User: The target is a VOC domain-containing protein.

Target sequence: MAYLNKKVSGIFIPVKDLKKARDWYCNLLDLEPTDDFPGGHLYVLQLDGINIVLDSKIYRENTIYQTPPFHFNTDNVEEAYETMKNNGVELTTEIEFGHFFNFKDPDGNHLMVCELK

Starting antibody Fv, numbered sequentially along each chain: VH: DVQLQESGPSLVKPSQTLSLTCSVTGDSITNREWSWIRKFPGNRLEYMGYVYKRDRTYYNPSLKSRISITRDTSKNQYYLDLNSVTTEDTATYYCANLARGYWGQGTLVTVSA VL: DIVLTQSPATLSVTPGNSVSLSCRASQSVFFSLHWYQQKSHESPRLLIKAAEQLVSGIPSRFSGSGSGTDFTLSINSVETEDFGMYFCQQKRLYNYTFGGGTKLEIK

Backbone model:
Amino acid sequence: MAYLNKKVSGIFIPVKDLKKARDWYCNLLDLEPTDDFPGGHLYVLQLDGINIVLDSKIYRENTIYQTPPFHFNTDNVEEAYETMKNNGVELTTEIEFGHFFNFKDPDGNHLMVCELK
Amino acid sequence: DVQLQESGPSLVKPSQTLSLTCSVTGDSITNREWSWIRKFPGNRLEYMGYVYKRDRTYYNPSLKSRISITRDTSKNQYYLDLNSVTTEDTATYYCANLARGYWGQGTLVTVSA
Amino acid sequence: DIVLTQSPATLSVTPGNSVSLSCRASQSVFFSLHWYQQKSHESPRLLIKAAEQLVSGIPSRFSGSGSGTDFTLSINSVETEDFGMYFCQQKRLYNYTFGGGTKLEIK
Repeated sequence: MAYLNKKVSGIFIPVKDLKKARDWYCNLLDLEPTDDFPGGHLYVLQLDGINIVLDSKIYRENTIYQTPPFHFNTDNVEEAYETMKNNGVELTTEIEFGHFFNFKDPDGNHLMVCELK
Repeated sequence: DVQLQESGPSLVKPSQTLSLTCSVTGDSITNREWSWIRKFPGNRLEYMGYVYKRDRTYYNPSLKSRISITRDTSKNQYYLDLNSVTTEDTATYYCANLARGYWGQGTLVTVSA
Repeated sequence: DIVLTQSPATLSVTPGNSVSLSCRASQSVFFSLHWYQQKSHESPRLLIKAAEQLVSGIPSRFSGSGSGTDFTLSINSVETEDFGMYFCQQKRLYNYTFGGGTKLEIK
């Protein structure tokens, strides 16, 4: 008997300063920031499908993502790369295989942008 | 202190376009998500849609062919246009920013011949 | 669209008693469920955001609980000023739908 549903509903990102991280990710994703902080330490990013949850209680220097655990989607990886570069995002790779690159958030979490066709 | 004020006609004839203005004071509309919500007789609330920065919009699918939400940042106003109205569009219309909980006082629009 | 079903439609209560209002979502909204009060001739007033977070200035007799699909607004020791309509709204997915409302009235 399955006691887990076949669905991933949320991804948690450890962040040091919740409000600062909210502002950074809302700017990255073109979202209006809110002051909705479930439990006082969580912020839910309004995305299609899965929830991304910023969590200030799980942050430690040794618990940040050292490799990208998921990717954001883009329709145009070249445009995303140049825009994020111009906005001062720390890019950790070039565009690889014509369809993805890695970056860091301000807390040092390794993340990825991917163009899916 | 942020204030929202709806303005426009209180009576519109069937088949015409309902046009409303929301005037915002105390804050710039440029970087906020601005919504229209309506309340029908019988107290049912319906989310209609929004306009956001770079003029990005979302429209309730039930209204998608009839609705337009636009803004004028130089006047600090945003607008609702609802085409081809019927008596079923009679409602109190609210402008709002839901992220901050700002609501206008509402304006009753009656659609009648 | 995510459908929010509020129950009961009408709740009659004697002031001083406590009540609970239900909101059920047709699919999970995580914590993105908000509660409004609307009195006659007024705009909706946000009471509870993110399922449980009391809005500044709202009396502490109001509280919210739940996550996912089942949510409750509780009012301890109802006061005469609390009578009116109560709506839930989800903000998990656009179209930000509202529930059908619960009318809280004097018994």

Reply: All structures and outcomes here are computed predictions, untested by experiment.

User: Does L:F30I bind better or worse than the starting design? I'll prefix binder residues with H: or L: and leave target residues bare.

Reply: Far worse, by prediction. In CDR-L1, L:Phe30 rests against the target strand residues Val44, Asn51 and Val53, whereas isoleucine keeps no steady contact. The smaller, branched side chain probably cannot cover that surface as a flat ring does.

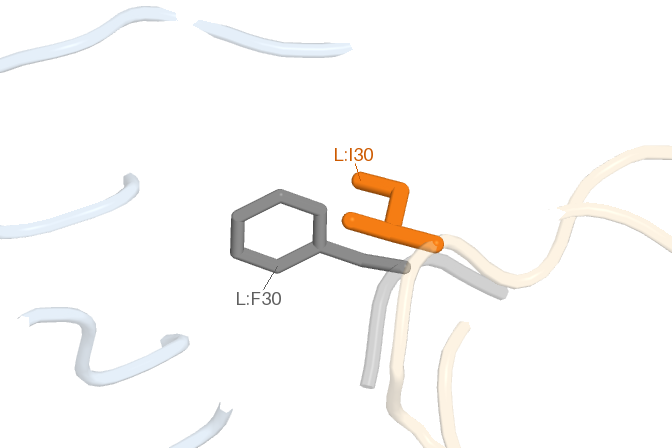
Close-up of L:F30I with the old binder laid onto the new pose, old side chain gray and new orange; target residues, elsewhere blue, are too distant to be drawn. Only one of the repeated predictions is pictured each time, with dashes for its possible hydrogen bonds; the text goes by what most predictions agree on, which may be fewer bonds.

User: Does binding rise with H:R54H plus L:A50I?

Reply: No, predicted binding falls sharply. In the incumbent, H:Arg54 in CDR-H2 forms a salt bridge with Asp30, and L:Ala50 in CDR-L2 fits against Asp36 and Pro38. The mutant has no reliable pose. Lost charge or added bulk could be responsible.

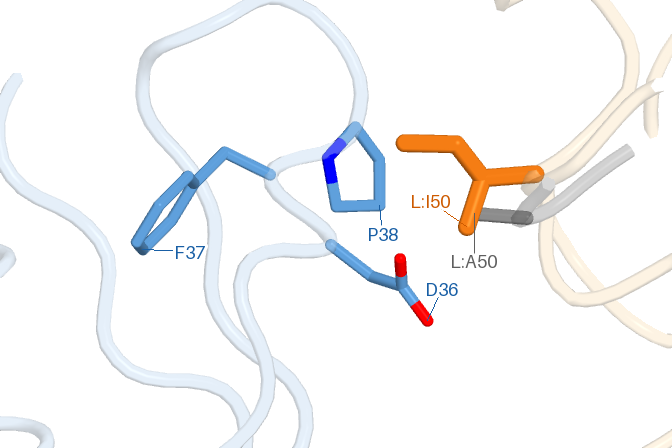
L:A50I beside target Asp36, Phe37 and Pro38.

User: Verdict on L:R92S?

Reply: Neutral in the prediction. L:Arg92 in CDR-L3 hydrogen-bonds to Asn51 and the backbone of Leu47 and Gly49. Serine only grazes Gln46, but neighboring L:Leu93 settles against Leu47 and Asp48, which may compensate.

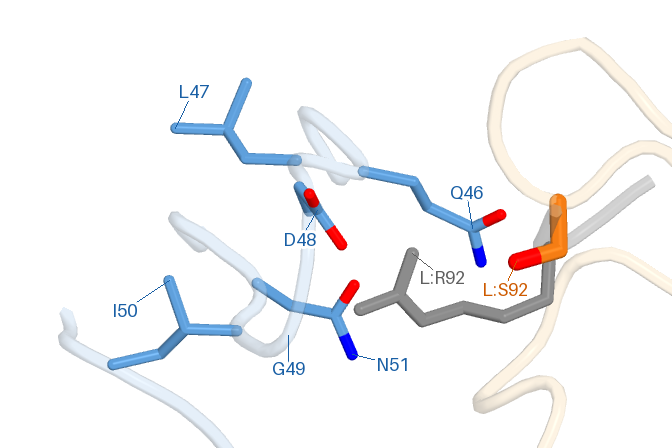
L:R92S beside the target stretch from Gln46 to Asn51.

User: Is H:R54L with H:N97D better or worse than the incumbent?

Reply: Much worse, as modelled. Leucine cannot keep the H:Arg54 salt bridge to Asp30, and aspartate puts a negative charge where H:Asn97 in CDR-H3 hydrogen-bonds to Glu32. Either could disfavor this acidic loop, but no dependable pose emerges to show how.

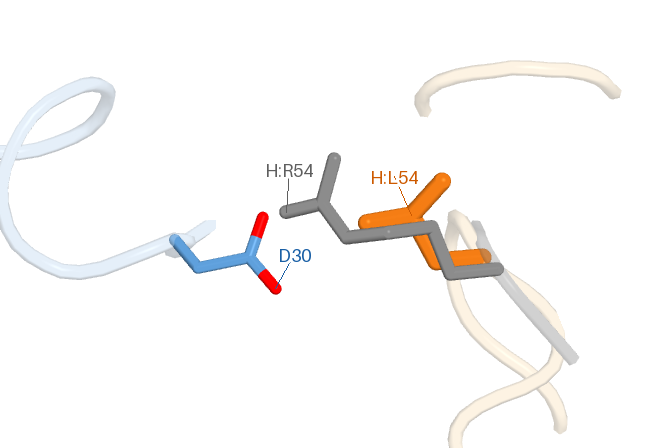
H:R54L near target Asp30, with the mutant laid onto the earlier design's pose.

User: Do L:F30W and L:R92A together raise binding?

Reply: No, it is predicted to fall. Tryptophan keeps Val53 and reaches Phe12, but gives up Val44 and Asn51. Alanine loses the hydrogen bonds of L:Arg92. Since serine is tolerated there, the larger ring is the likelier cause, though it is not tested alone.

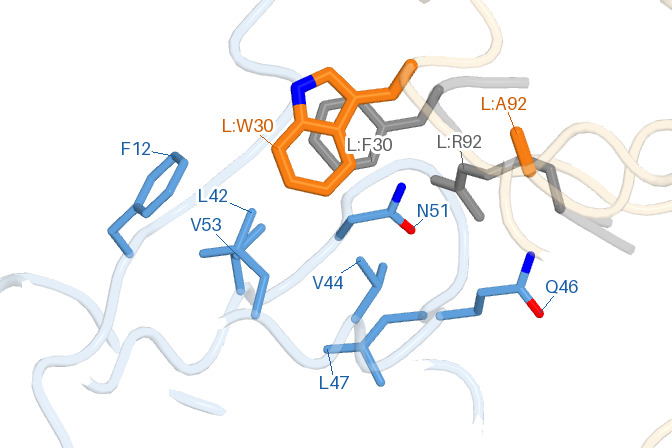
L:F30W and L:R92A with target residues including Phe12, Val44, Asn51 and Val53.

User: What is the verdict on L:R92Y with L:Y94R?

Reply: Strongly detrimental, by prediction. Tyrosine trades the arginine's hydrogen bonds for backbone-mediated ones with Ser9 and Gln46, still touching Asn51. L:Arg94 adds a salt bridge to Asp48 where L:Tyr94 has no steady contact. L:Phe30 loses Val44, however, which may outweigh the new charge pair.

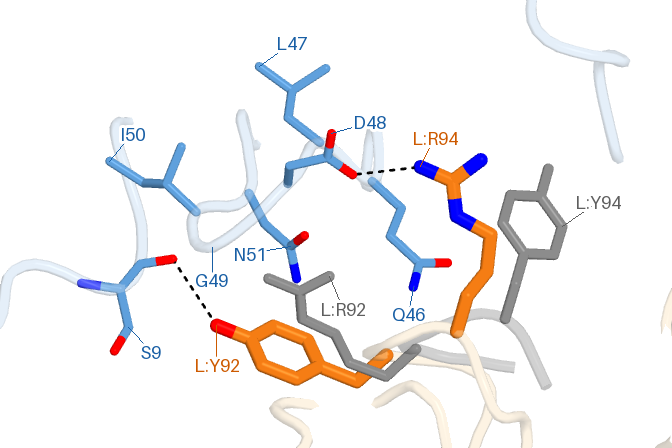
L:R92Y and L:Y94R with target residues including Ser9, Gln46, Asp48 and Asn51.

User: If I order H:K53R, should I expect better or worse binding?

Reply: Better; predicted binding improves, and this mutant becomes the incumbent. H:Lys53 in CDR-H2 pairs with Asp30. Arginine keeps that salt bridge and adds a hydrogen bond to Asn27 in a target helix, plausibly because its broad guanidinium group can serve both partners.

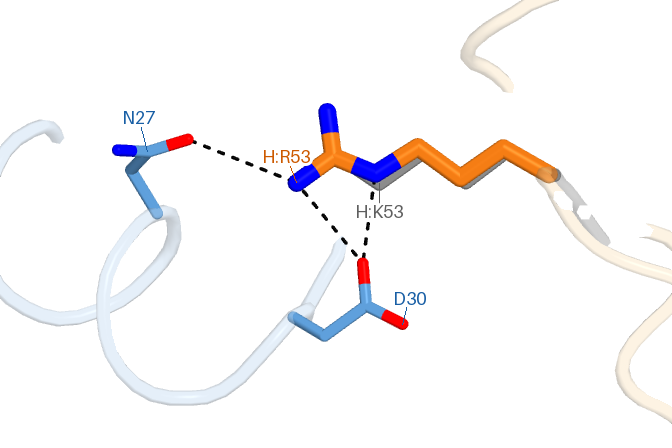
H:K53R with target Asn27 and Asp30.

User: Does binding go up after H:R32K plus L:K91Q?

Reply: No, the prediction is a steep fall. H:Arg32 in CDR-H1 lies against Glu32 and forms a salt bridge with it, while L:Lys91 in CDR-L3 only brushes Gln46. The mutant cannot be placed with confidence. Arginine's shape may matter beyond its charge, but the pair also removes a positive charge from the light chain.

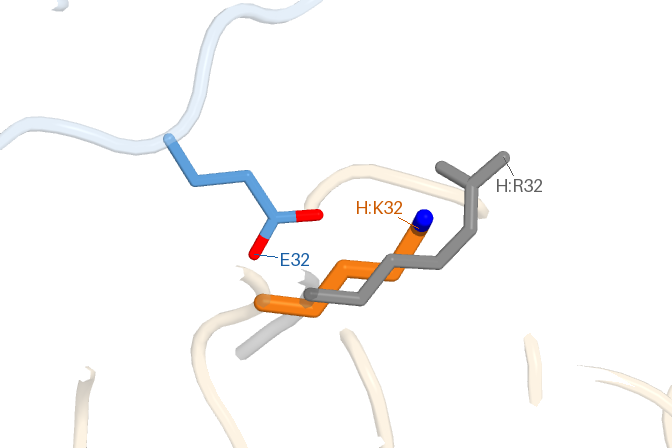
H:R32K beside target Glu32.

User: Verdict on H:R56K combined with L:K91R?

Reply: Computed as neutral, so neither is kept. In CDR-H2, lysine retains the H:Arg56 salt bridge to Asp30 but loses the hydrogen bond to its backbone. L:Arg91 stays marginal like the lysine before it, skimming Thr34, Asp36 and Gln46. Both substitutions preserve charge, which may suffice here.

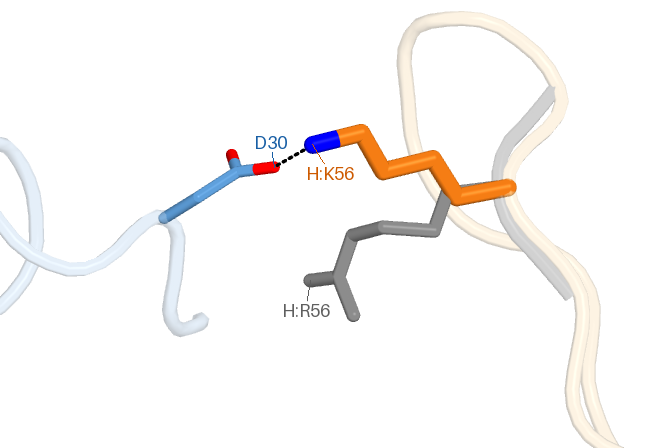
H:R56K beside target Asp30.

User: Is H:R56K with H:A99N better or worse than the incumbent?

Reply: Better, according to the prediction, and both substitutions join H:K53R in the new incumbent. H:Lys56 again holds Asp30. In CDR-H3, H:Ala99 simply touches Glu32, whereas asparagine also hydrogen-bonds to it and reaches Thr34. L:Leu93 gains contact with Gln46 and Leu47. The new amide is a plausible source of the gain, though it is not isolated.

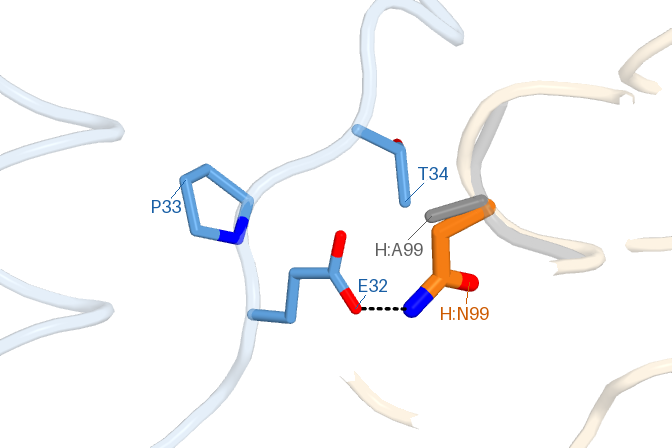
H:A99N with target Glu32, Pro33 and Thr34.

User: Does L:R92D increase binding?

Reply: No, predicted binding stays flat, and the incumbent stands. L:Arg92 now hydrogen-bonds to Gln46, Asn51 and the Leu47 backbone, while aspartate makes no lasting contact. L:Lys91 picks up a backbone hydrogen bond to Gln46. As with serine, the arginine's bonds appear dispensable.

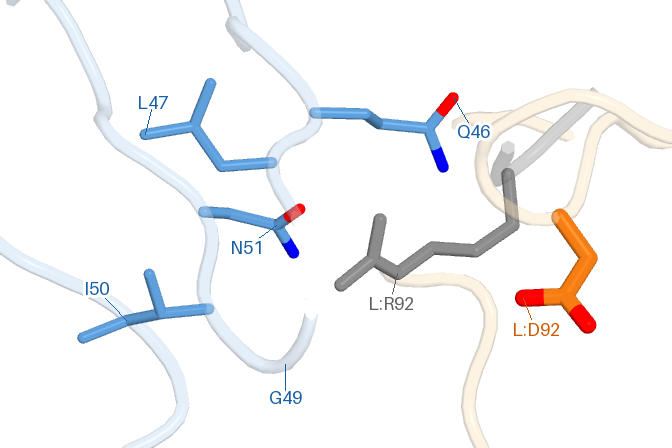
L:R92D with target residues including Gln46, Leu47 and Asn51.

User: Your verdict on L:F31D plus L:A50L?

Reply: Heavily detrimental, as modelled. L:Phe31 in CDR-L1 and L:Ala50 both lie against Pro38, with the alanine also meeting Asp36. The mutant yields no trustworthy pose. Aspartate removes a ring suited to proline and brings negative charge toward an acidic region, while leucine may crowd the loop. Their effects cannot be separated.

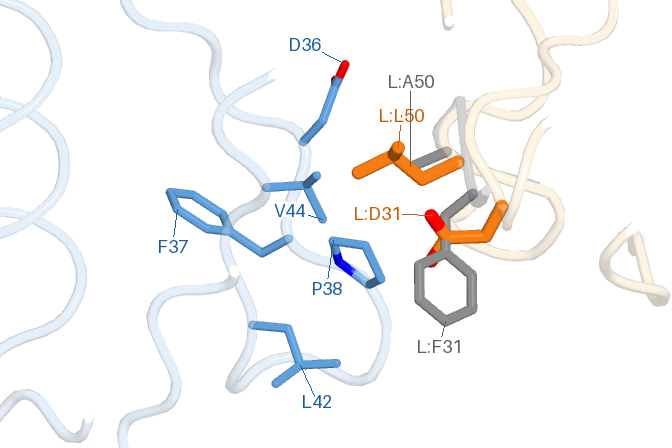
L:F31D and L:A50L near target Asp36, Phe37 and Pro38, with the mutant laid onto the earlier design's pose.

User: Would L:L93K bind better or worse?

Reply: Worse; predicted binding drops. L:Leu93 nestles against Gln46, Leu47 and Asp48, but lysine hardly reaches Gln46 and forms no salt bridge with Asp48. This spot seems to prefer nonpolar packing, despite the nearby acid.

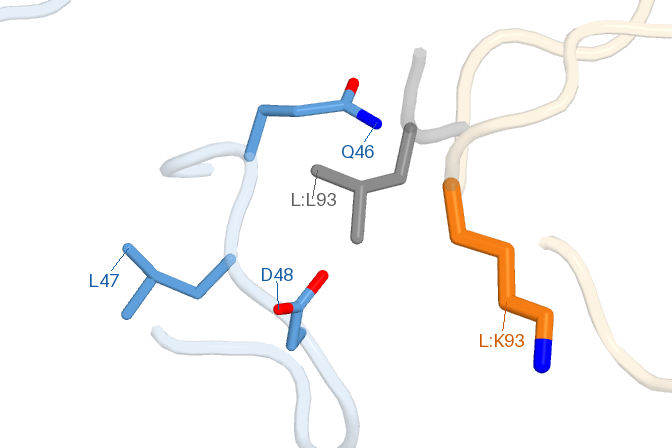
L:L93K with target Gln46, Leu47 and Asp48.

User: Does binding rise after H:N31D and H:N99R?

Reply: No, it falls in the prediction. H:Asp31 in CDR-H1 only skims Glu32, as the asparagine does, but brings a like charge. H:Arg99 still lies against Glu32 and Thr34, yet hydrogen-bonds to the Glu32 backbone instead of its side chain, with no salt bridge. Either change could cost binding.

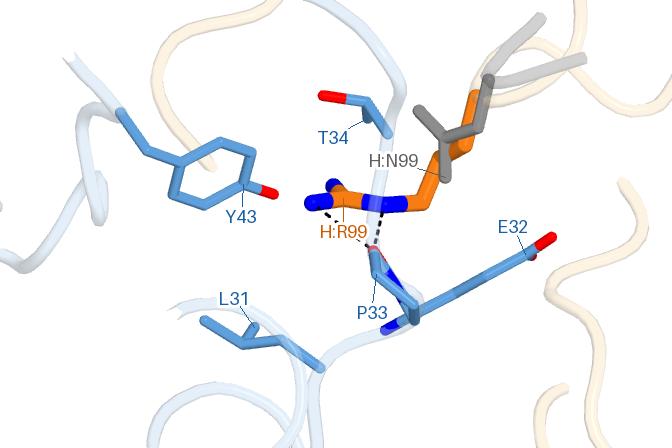
H:N99R with target residues including Glu32 and Thr34.

User: Verdict on L:K91R together with L:L93K?

Reply: Predicted to be detrimental. L:Arg91 merely brushes Asp36 and Gln46, adding little over lysine. L:Lys93 again forfeits the leucine's packing, and L:Arg92 shifts its hydrogen bonds from Leu47 and Asn51 toward Ser9. Since L:L93K loses ground alone, it probably accounts for the drop.

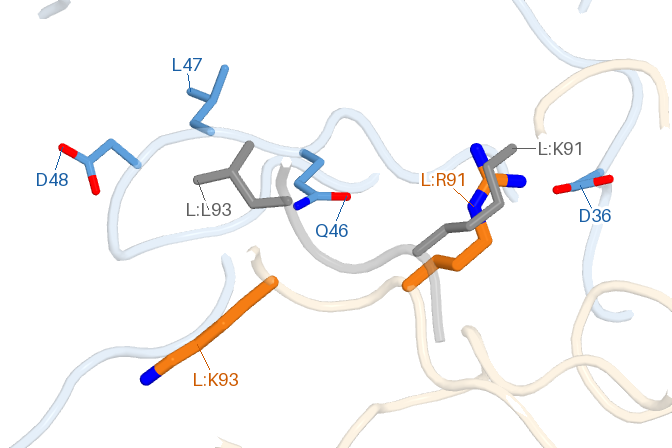
L:K91R and L:L93K with target Asp36, Gln46, Leu47 and Asp48.

User: How does H:R32K with H:Y52V compare with the incumbent?

Reply: Predicted binding is far worse, and no convincing pose remains. H:Tyr52 in CDR-H2 spans Asp30, Leu31 and Glu32 and hydrogen-bonds to the Glu32 backbone. Valine lacks both its reach and its hydroxyl. H:R32K also alters a partner of Glu32, so neither substitution can be singled out.

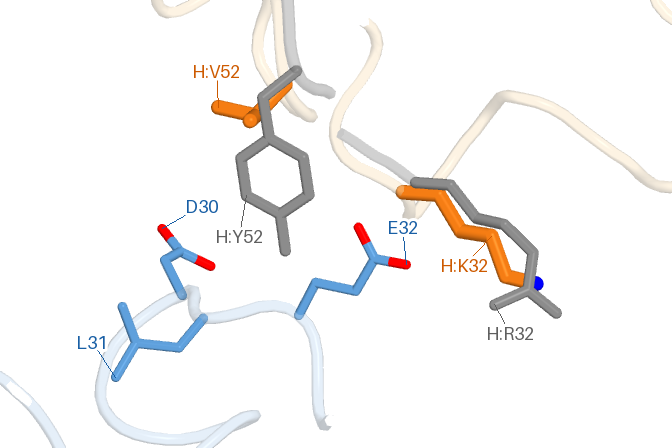
H:R32K and H:Y52V with target Asp30, Leu31 and Glu32.

User: Which design is best overall?

Reply: The one carrying H:K53R, H:R56K and H:A99N. It is predicted to bind better than the start, with a moderately confident interface.

Final sequence: VH: DVQLQESGPSLVKPSQTLSLTCSVTGDSITNREWSWIRKFPGNRLEYMGYVYRRDKTYYNPSLKSRISITRDTSKNQYYLDLNSVTTEDTATYYCANLNRGYWGQGTLVTVSA VL: DIVLTQSPATLSVTPGNSVSLSCRASQSVFFSLHWYQQKSHESPRLLIKAAEQLVSGIPSRFSGSGSGTDFTLSINSVETEDFGMYFCQQKRLYNYTFGGGTKLEIK

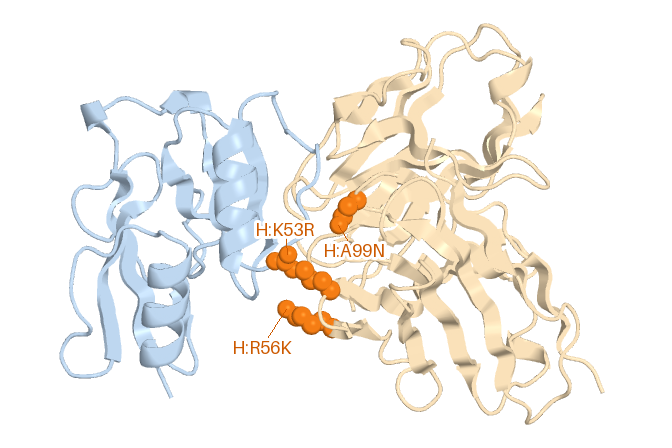
The whole final complex, target pale blue and binder pale orange, with side chains that differ from the start as orange spheres.

User: What does this target want from a binder?

Reply: The predictions favor positive charges and hydrogen-bond donors along its acidic loop. H:Arg53 and H:Lys56 pair with Asp30, H:Arg32 with Glu32, and H:Arg100 with Asp35. H:Tyr52 lies along the loop, while the amides of H:Asn97 and H:Asn99 bond to Glu32. Arginine is preferred at H:53, although its Asn27 bond is absent from the final model.

On the light chain, they favor nonpolar packing: L:Phe30 over Val44 and Val53, L:Phe31 and a small L:Ala50 against Pro38, and L:Leu93 against Leu47. L:92 accepts serine or aspartate without gain.

The clearest things to avoid are isoleucine at L:30 and lysine at L:93. On evidence from paired substitutions only, the predictions also discourage replacing H:Arg32, H:Tyr52 or H:Arg54, enlarging L:Ala50, and adding acidic side chains near the target's acidic loop.